User: The target is an N-acetyltransferase domain-containing protein.

Target sequence: MADPKLRDDREKGRLEAYEDGEFVGHIAYFTLVFDPAALVPVHTIVEPAHEGKGIGSTLVREFYAMAAREGVPVVPLCPYAAKWAQRHPDEAPVPSAELVKEAERQAKEHPGL

Starting minibinder: SSPDTPAELREEIAAKARRIAENMVRLTRNQDPEAQRRLLARAMREYRERNSGNPREELAYKMLPPALLELLDEAAAAQ

Predicted complex (target, then binder):
Amino acid sequence: MADPKLRDDREKGRLEAYEDGEFVGHIAYFTLVFDPAALVPVHTIVEPAHEGKGIGSTLVREFYAMAAREGVPVVPLCPYAAKWAQRHPDEAPVPSAELVKEAERQAKEHPGL
Amino acid sequence: SSPDTPAELREEIAAKARRIAENMVRLTRNQDPEAQRRLLARAMREYRERNSGNPREELAYKMLPPALLELLDEAAAAQ
């Protein structure tokens, strides 16, 4: 099984996964413009035909890798990403409580996410 | 500690606005210039909308455009 190819659409706030050109899932996220900044994943969605193939874990791992390359913390409001982060503390630095609180506040003001 | 004078308060808010502008540029610098401008404009709208009603944040918001312009000009000069 080939690894999915990932594509970040920063304007739409989507990290998308493709297998052999087929869309298989994505993370929906927004950018927190607080001081400091953060990336805030709110949904991890795998297409039903592709569930059980590790695509969700791959998406989350690559999301954290992307944030690390940008030097930006992640606040995982997505329950799937939050559980993944708990299991992989070496790849998922814990954000400050202040940052988590602000991300939660801003998420409530984004009903389309 | 809290600033003691109006000038010290304004300076503190200006420093915060500069840090926010730096973060916005950092998060968008890998985009082409037009995409970057659209992302910055959206980030500014979202910042204002989410922080409306907070006087210090509203003042910081007003300081963002000149800070962003300065940072974008610096980035262009470094090309």

Reply: All structures and binding outcomes here are computational predictions, and none has been measured.

User: True or false: Q31Y would cost the binder some of its binding.

Reply: True, predicted binding drops, so the starting design remains the current lead. The binder's loop residue Q31 rests against target R10. With tyrosine there is no reliable pose, so contacts cannot explain the loss.

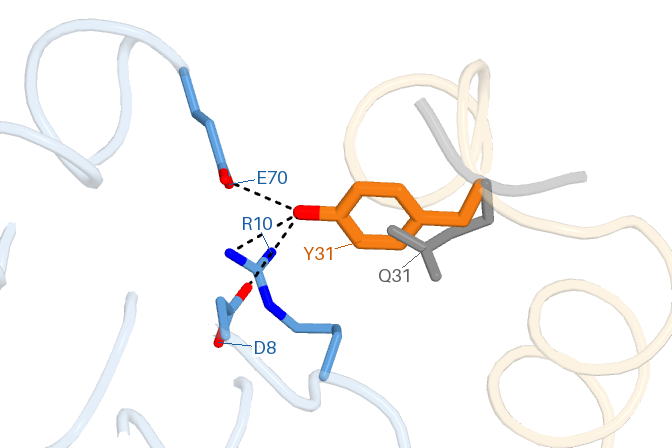
Binder change Q31Y with target D8, R10 and E70, showing the old side chain in gray, the new one in orange and target residues in blue. Throughout, dashed lines are the polar contacts of just the one model drawn; the text counts only contacts that most of the models share.

User: Would Y47F help or hurt the interaction?

Reply: It is predicted to help, and this variant becomes the current lead. Y47, in binder helix 2, has no steady partner, whereas F47 meets target F34. Dropping the hydroxyl may suit that nonpolar neighbor.

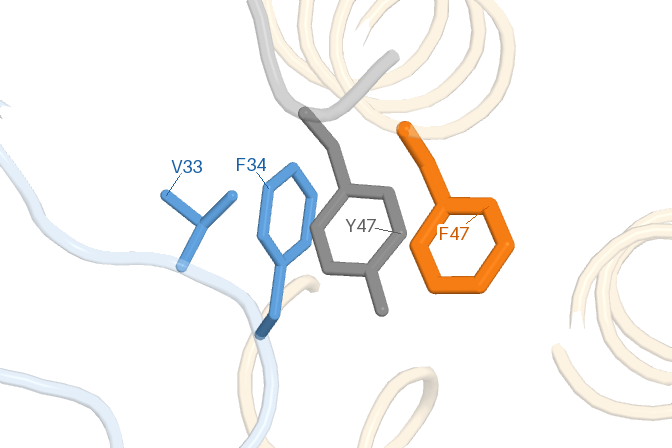
Y47F with target V33 and F34.

User: Would adding L39P be a step backward?

Reply: Yes, modelled binding worsens sharply. L39 in binder helix 2 lies against target R10 and E11, and the variant cannot be placed with confidence. Proline probably disturbs the helix as well as removing leucine's packing.

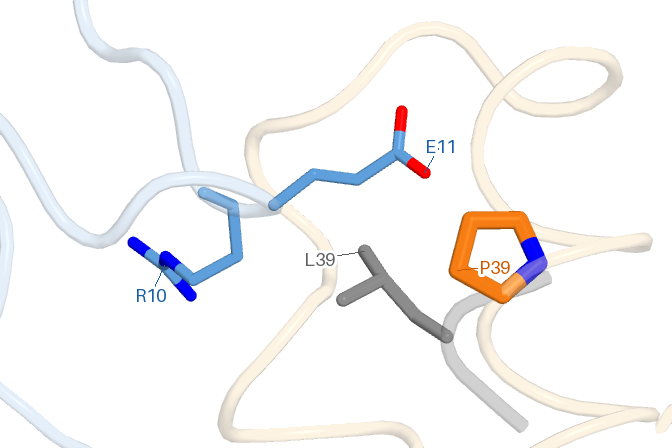
L39P laid onto the earlier design's pose, with target R10 and E11.

User: True or false: Q31D would weaken binding.

Reply: True, it is expected to weaken. The binder's loop position loses its contact with target R10, although binder M24 gains one with target V33. Aspartate could attract arginine, but may be too short to lie against it as glutamine does.

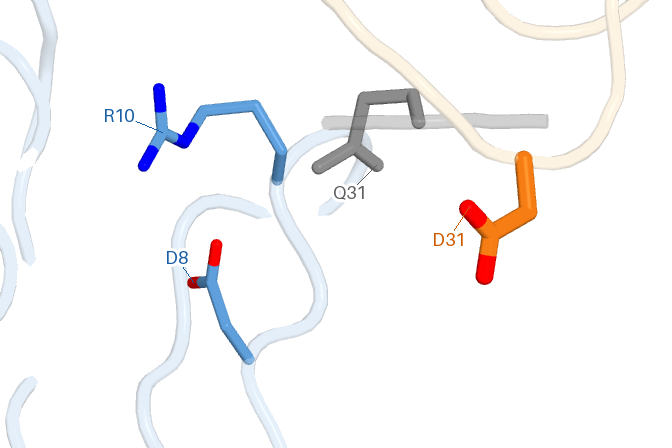
Q31D with target D8 and R10.

User: Does R38Y help or hurt?

Reply: It hurts predicted binding badly. R38 in binder helix 2 forms a salt bridge with target E11, and the variant has no dependable pose. Tyrosine's lack of positive charge is a likely cause.

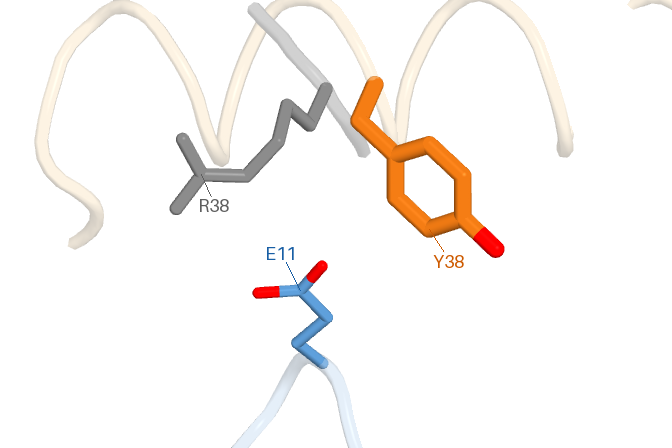
R38Y with target E11.

User: Would L39Y set the binder back?

Reply: Yes, computed binding worsens. Tyrosine keeps leucine's contact with target E11 and hydrogen-bonds to target T31, but leaves target R10. The pose shifts: binder E46 bonds to target H110, and binder M24 and F47 replace L27 against target V33, while binder F47 and R50 lose target F34. The larger ring seems to force a poorer arrangement.

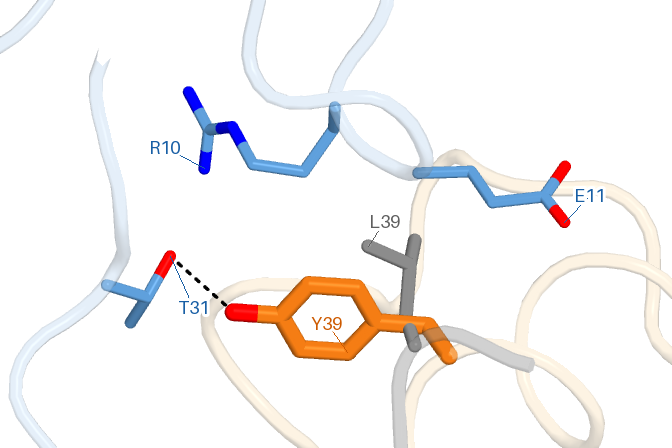
L39Y with target R10, E11 and T31, the old binder laid onto the new pose.

User: True or false: N23I would cost some binding.

Reply: True, the prediction is weaker. N23 in binder helix 1 hydrogen-bonds to the backbone of target F34. Isoleucine still touches target A37 but cannot make that bond, and binder I20, F47 and R50 all lose target F34. The bond may help hold this target loop against the binder.

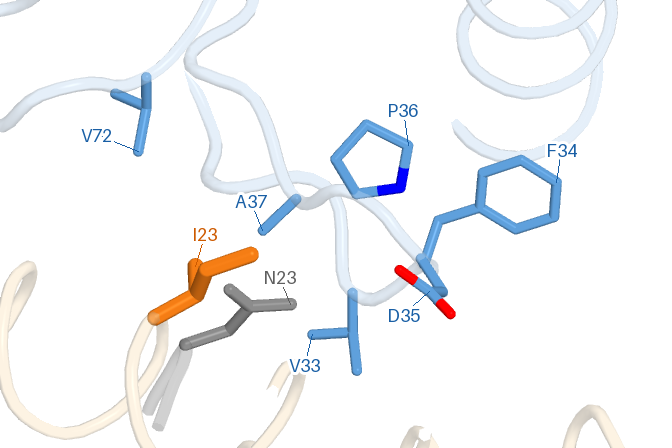
N23I with target V33, F34, D35, P36, A37 and V72.

User: Would M24V help or hurt?

Reply: It hurts greatly in the model. M24 in binder helix 1 reaches target F34, while valine yields no trustworthy pose. A short, branched side chain may lack the reach and suit the helix less well.

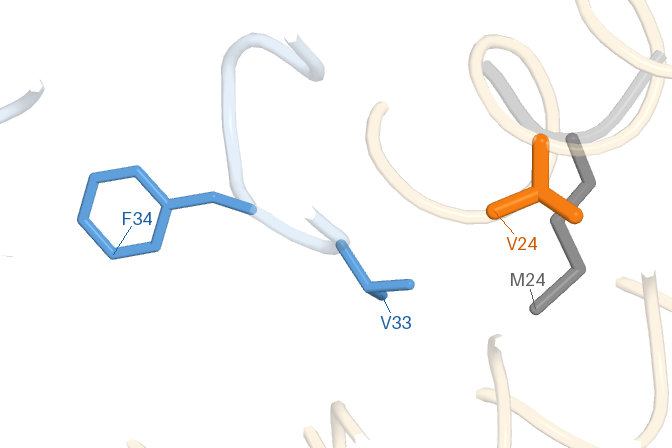
M24V with target V33 and F34.

User: Is R38Q a step backward?

Reply: Yes, a long one for predicted binding. No reliable pose emerges. Glutamine is polar but neutral, which suggests that polarity alone cannot replace the salt bridge to target E11.

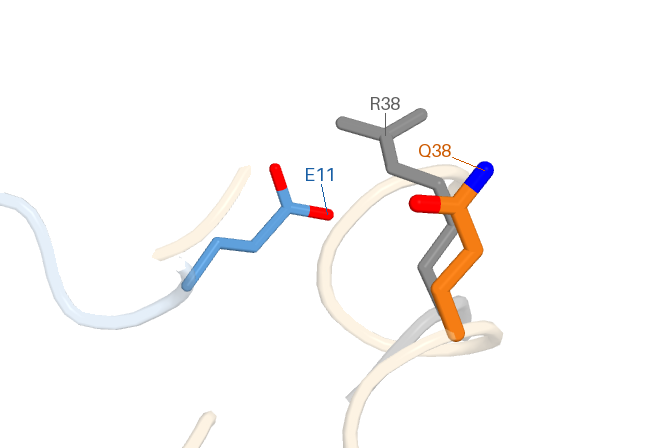
R38Q with target E11.

User: True or false: Y61I would reduce binding.

Reply: False; predicted binding is about the same, and the change is not kept. Neither side chain, in binder helix 3, steadily touches the target. Elsewhere, binder F47 and R50 trade target F34 for target V33 and R105 respectively, and binder L27 leaves target V33.

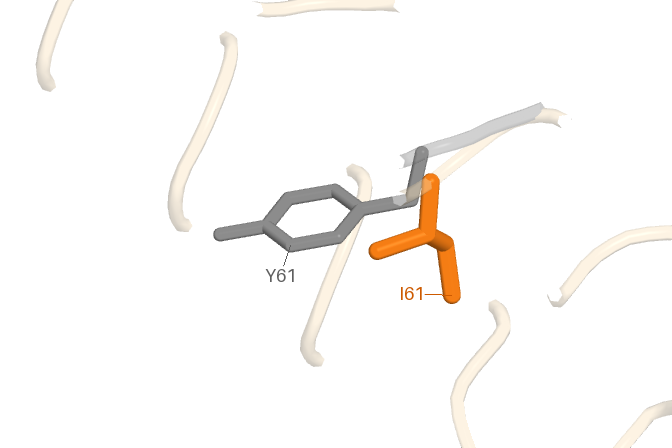
Y61I, the old binder laid onto the new pose, with no target residue near enough to draw.

User: Would R38M help or hurt the interaction?

Reply: It is predicted to hurt severely, again leaving the pose uncertain. Methionine is long and flexible like arginine, but uncharged. Together with tyrosine and glutamine, it points to the charge pairing with target E11 as what matters.

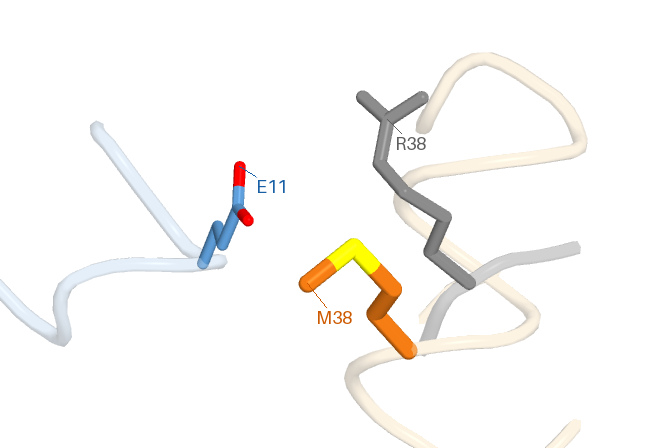
R38M with target E11.

User: Would R26M be a step backward?

Reply: No, modelled binding stands roughly still, and the current lead stays. R26 in binder helix 1 touches target E70 and V72 and hydrogen-bonds to the former's backbone. Methionine keeps only target V72, while binder L27 gains target A37. That hydrogen bond appears dispensable.

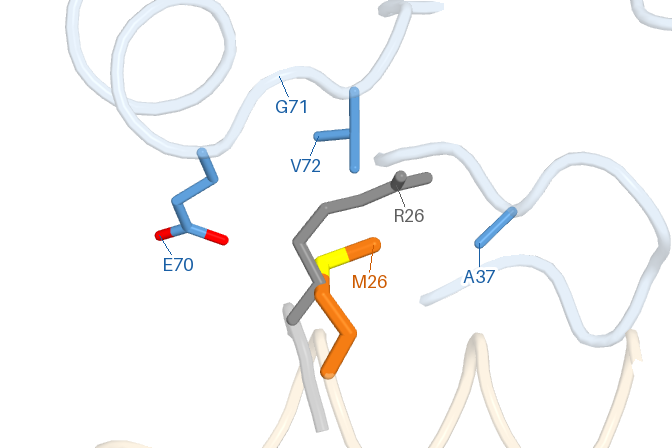
R26M with target A37, E70, G71 and V72.

User: True or false: R19Y would cost the binder some binding.

Reply: True, and the predicted loss is large. R19 in binder helix 1 makes a salt bridge with target D35, and the tyrosine variant has no convincing placement. This acidic target residue probably needs a positive partner too.

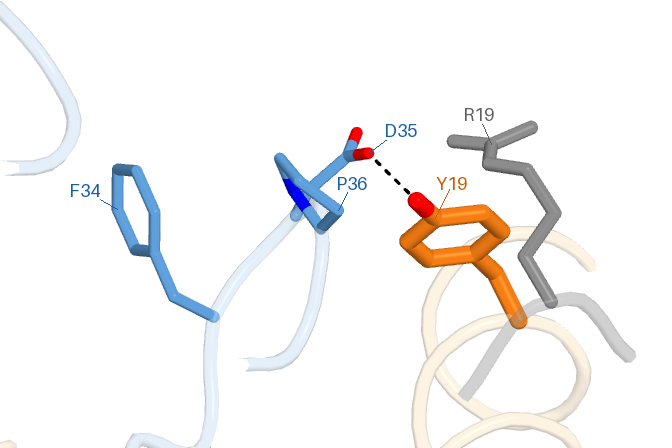
R19Y with target F34, D35 and P36.

User: Does I20W help or hurt?

Reply: It hurts computed binding a great deal. I20 in binder helix 1 sits against target F34. Tryptophan touches both target F34 and D35, while binder R50 loses target F34. The bulky ring may crowd this loop, though the contacts alone do not explain so large a drop.

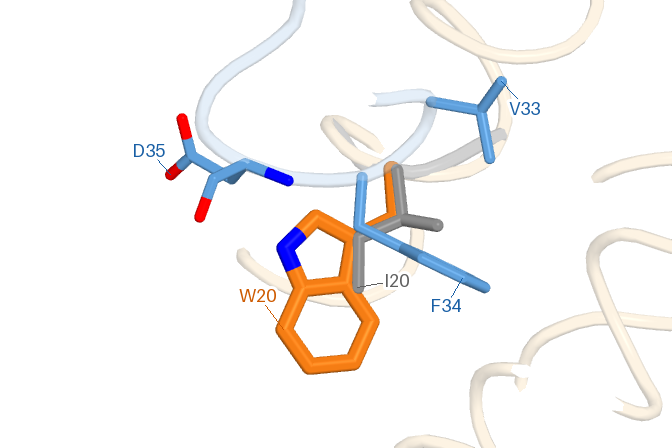
I20W with target V33, F34 and D35.

User: Would R26V be a setback?

Reply: No, expected binding hardly moves, so the current lead still carries only Y47F. Valine gives up arginine's contacts with target E70 and V72. Binder N23, M24 and L27 gain target D35, V33 and A37 respectively, while binder L27 loses target V33, and binder F47 and R50 lose target F34. These exchanges may balance out.

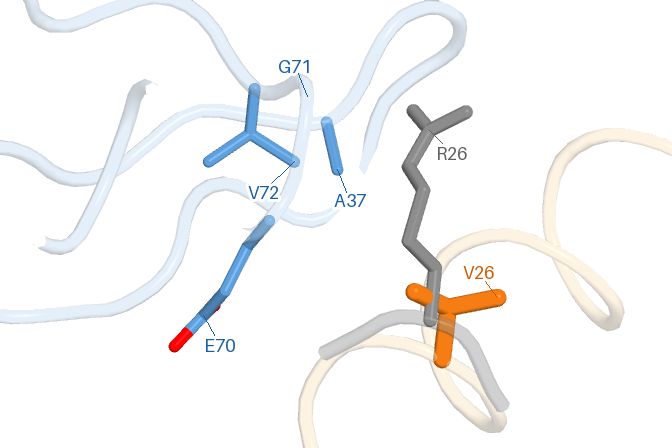
R26V with target A37, E70, G71 and V72.

User: True or false: A43F would weaken binding.

Reply: False; it gains predicted binding and joins Y47F in the current lead. A43 in binder helix 2 only grazes target V33 and F34. Phenylalanine settles against target V33, whose backbone also gains a hydrogen bond from binder N23. The ring plausibly fills spare room beside a hydrophobic patch.

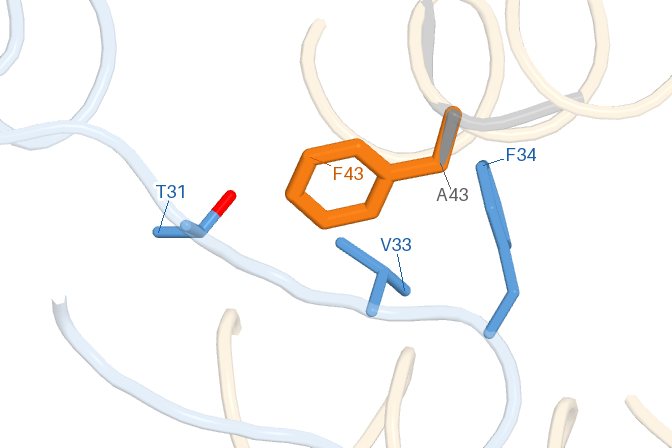
A43F with target T31, V33 and F34.

User: Would S52V help or hurt?

Reply: It is predicted to hurt, and is not kept. Neither residue at this binder loop position makes steady target contact, yet binder N23 loses its bond to target V33 and binder E46 loses contact with target F34. The effect may be indirect, through the loop's shape.

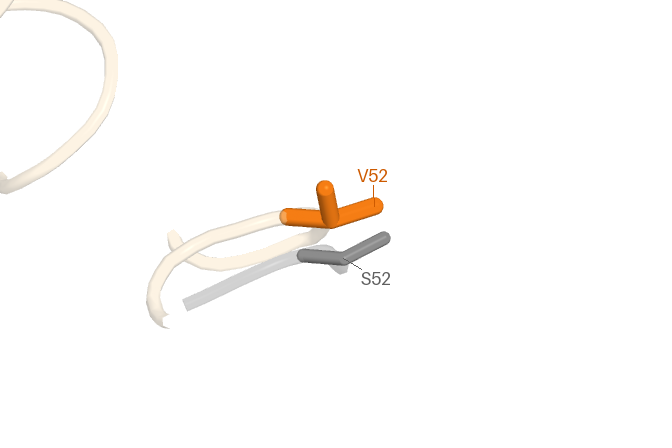
S52V, with no target residue near enough to draw.

User: Would I20L be a step backward?

Reply: No, it is a predicted step forward and enters the current lead. Isoleucine touches target F34 and D35, whereas leucine keeps only the former. Binder L27 moves from target V33 to T31 and A37, and binder F43 gains target T31. Binder N23 loses its bond to target V33, and binder M24 leaves target F34. Given the tryptophan result, shape seems to matter more here than added bulk.

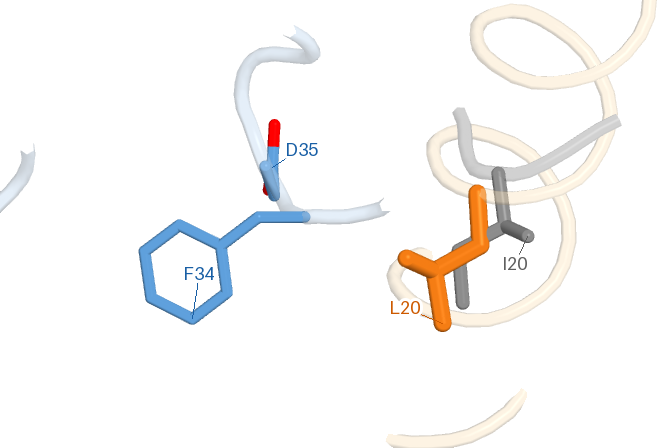
I20L with target F34 and D35.

User: Which design is best overall?

Reply: The one combining Y47F, A43F and I20L. It is predicted to bind far better than the start, with a confidently modelled interface.

Final sequence: SSPDTPAELREEIAAKARRLAENMVRLTRNQDPEAQRRLLARFMREFRERNSGNPREELAYKMLPPALLELLDEAAAAQ

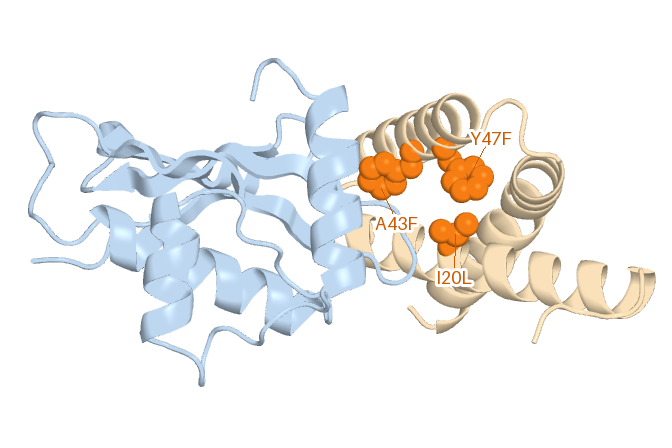
The whole final complex, with the target pale blue, the binder pale orange and side chains that differ from the start as orange spheres.

User: What does this target want from a binder?

Reply: The predictions favor hydrophobic packing around target V33 and F34, supported by salt bridges from binder R19 to target D35 and binder R38 to target E11. On the binder, that means medium-sized leucine at 20, long methionine at 24 and phenylalanine at 43. Phenylalanine is also favored over tyrosine at 47, although it has no steady contact in the final model.

Around that patch, they favor binder N23 for bonding to the target's backbone, and binder Q31 and L39 for packing against target R10. Binder L27, R42 and R50 also make contacts, but no variant tests them. Binder positions 26 and 61 tolerate the changes tried.

The predictions argue against removing the binder's charge at 19 or 38, large rings at 20, 31 or 39, aspartate at 31, isoleucine at 23, valine at 24 or 52, and proline within the helix at 39.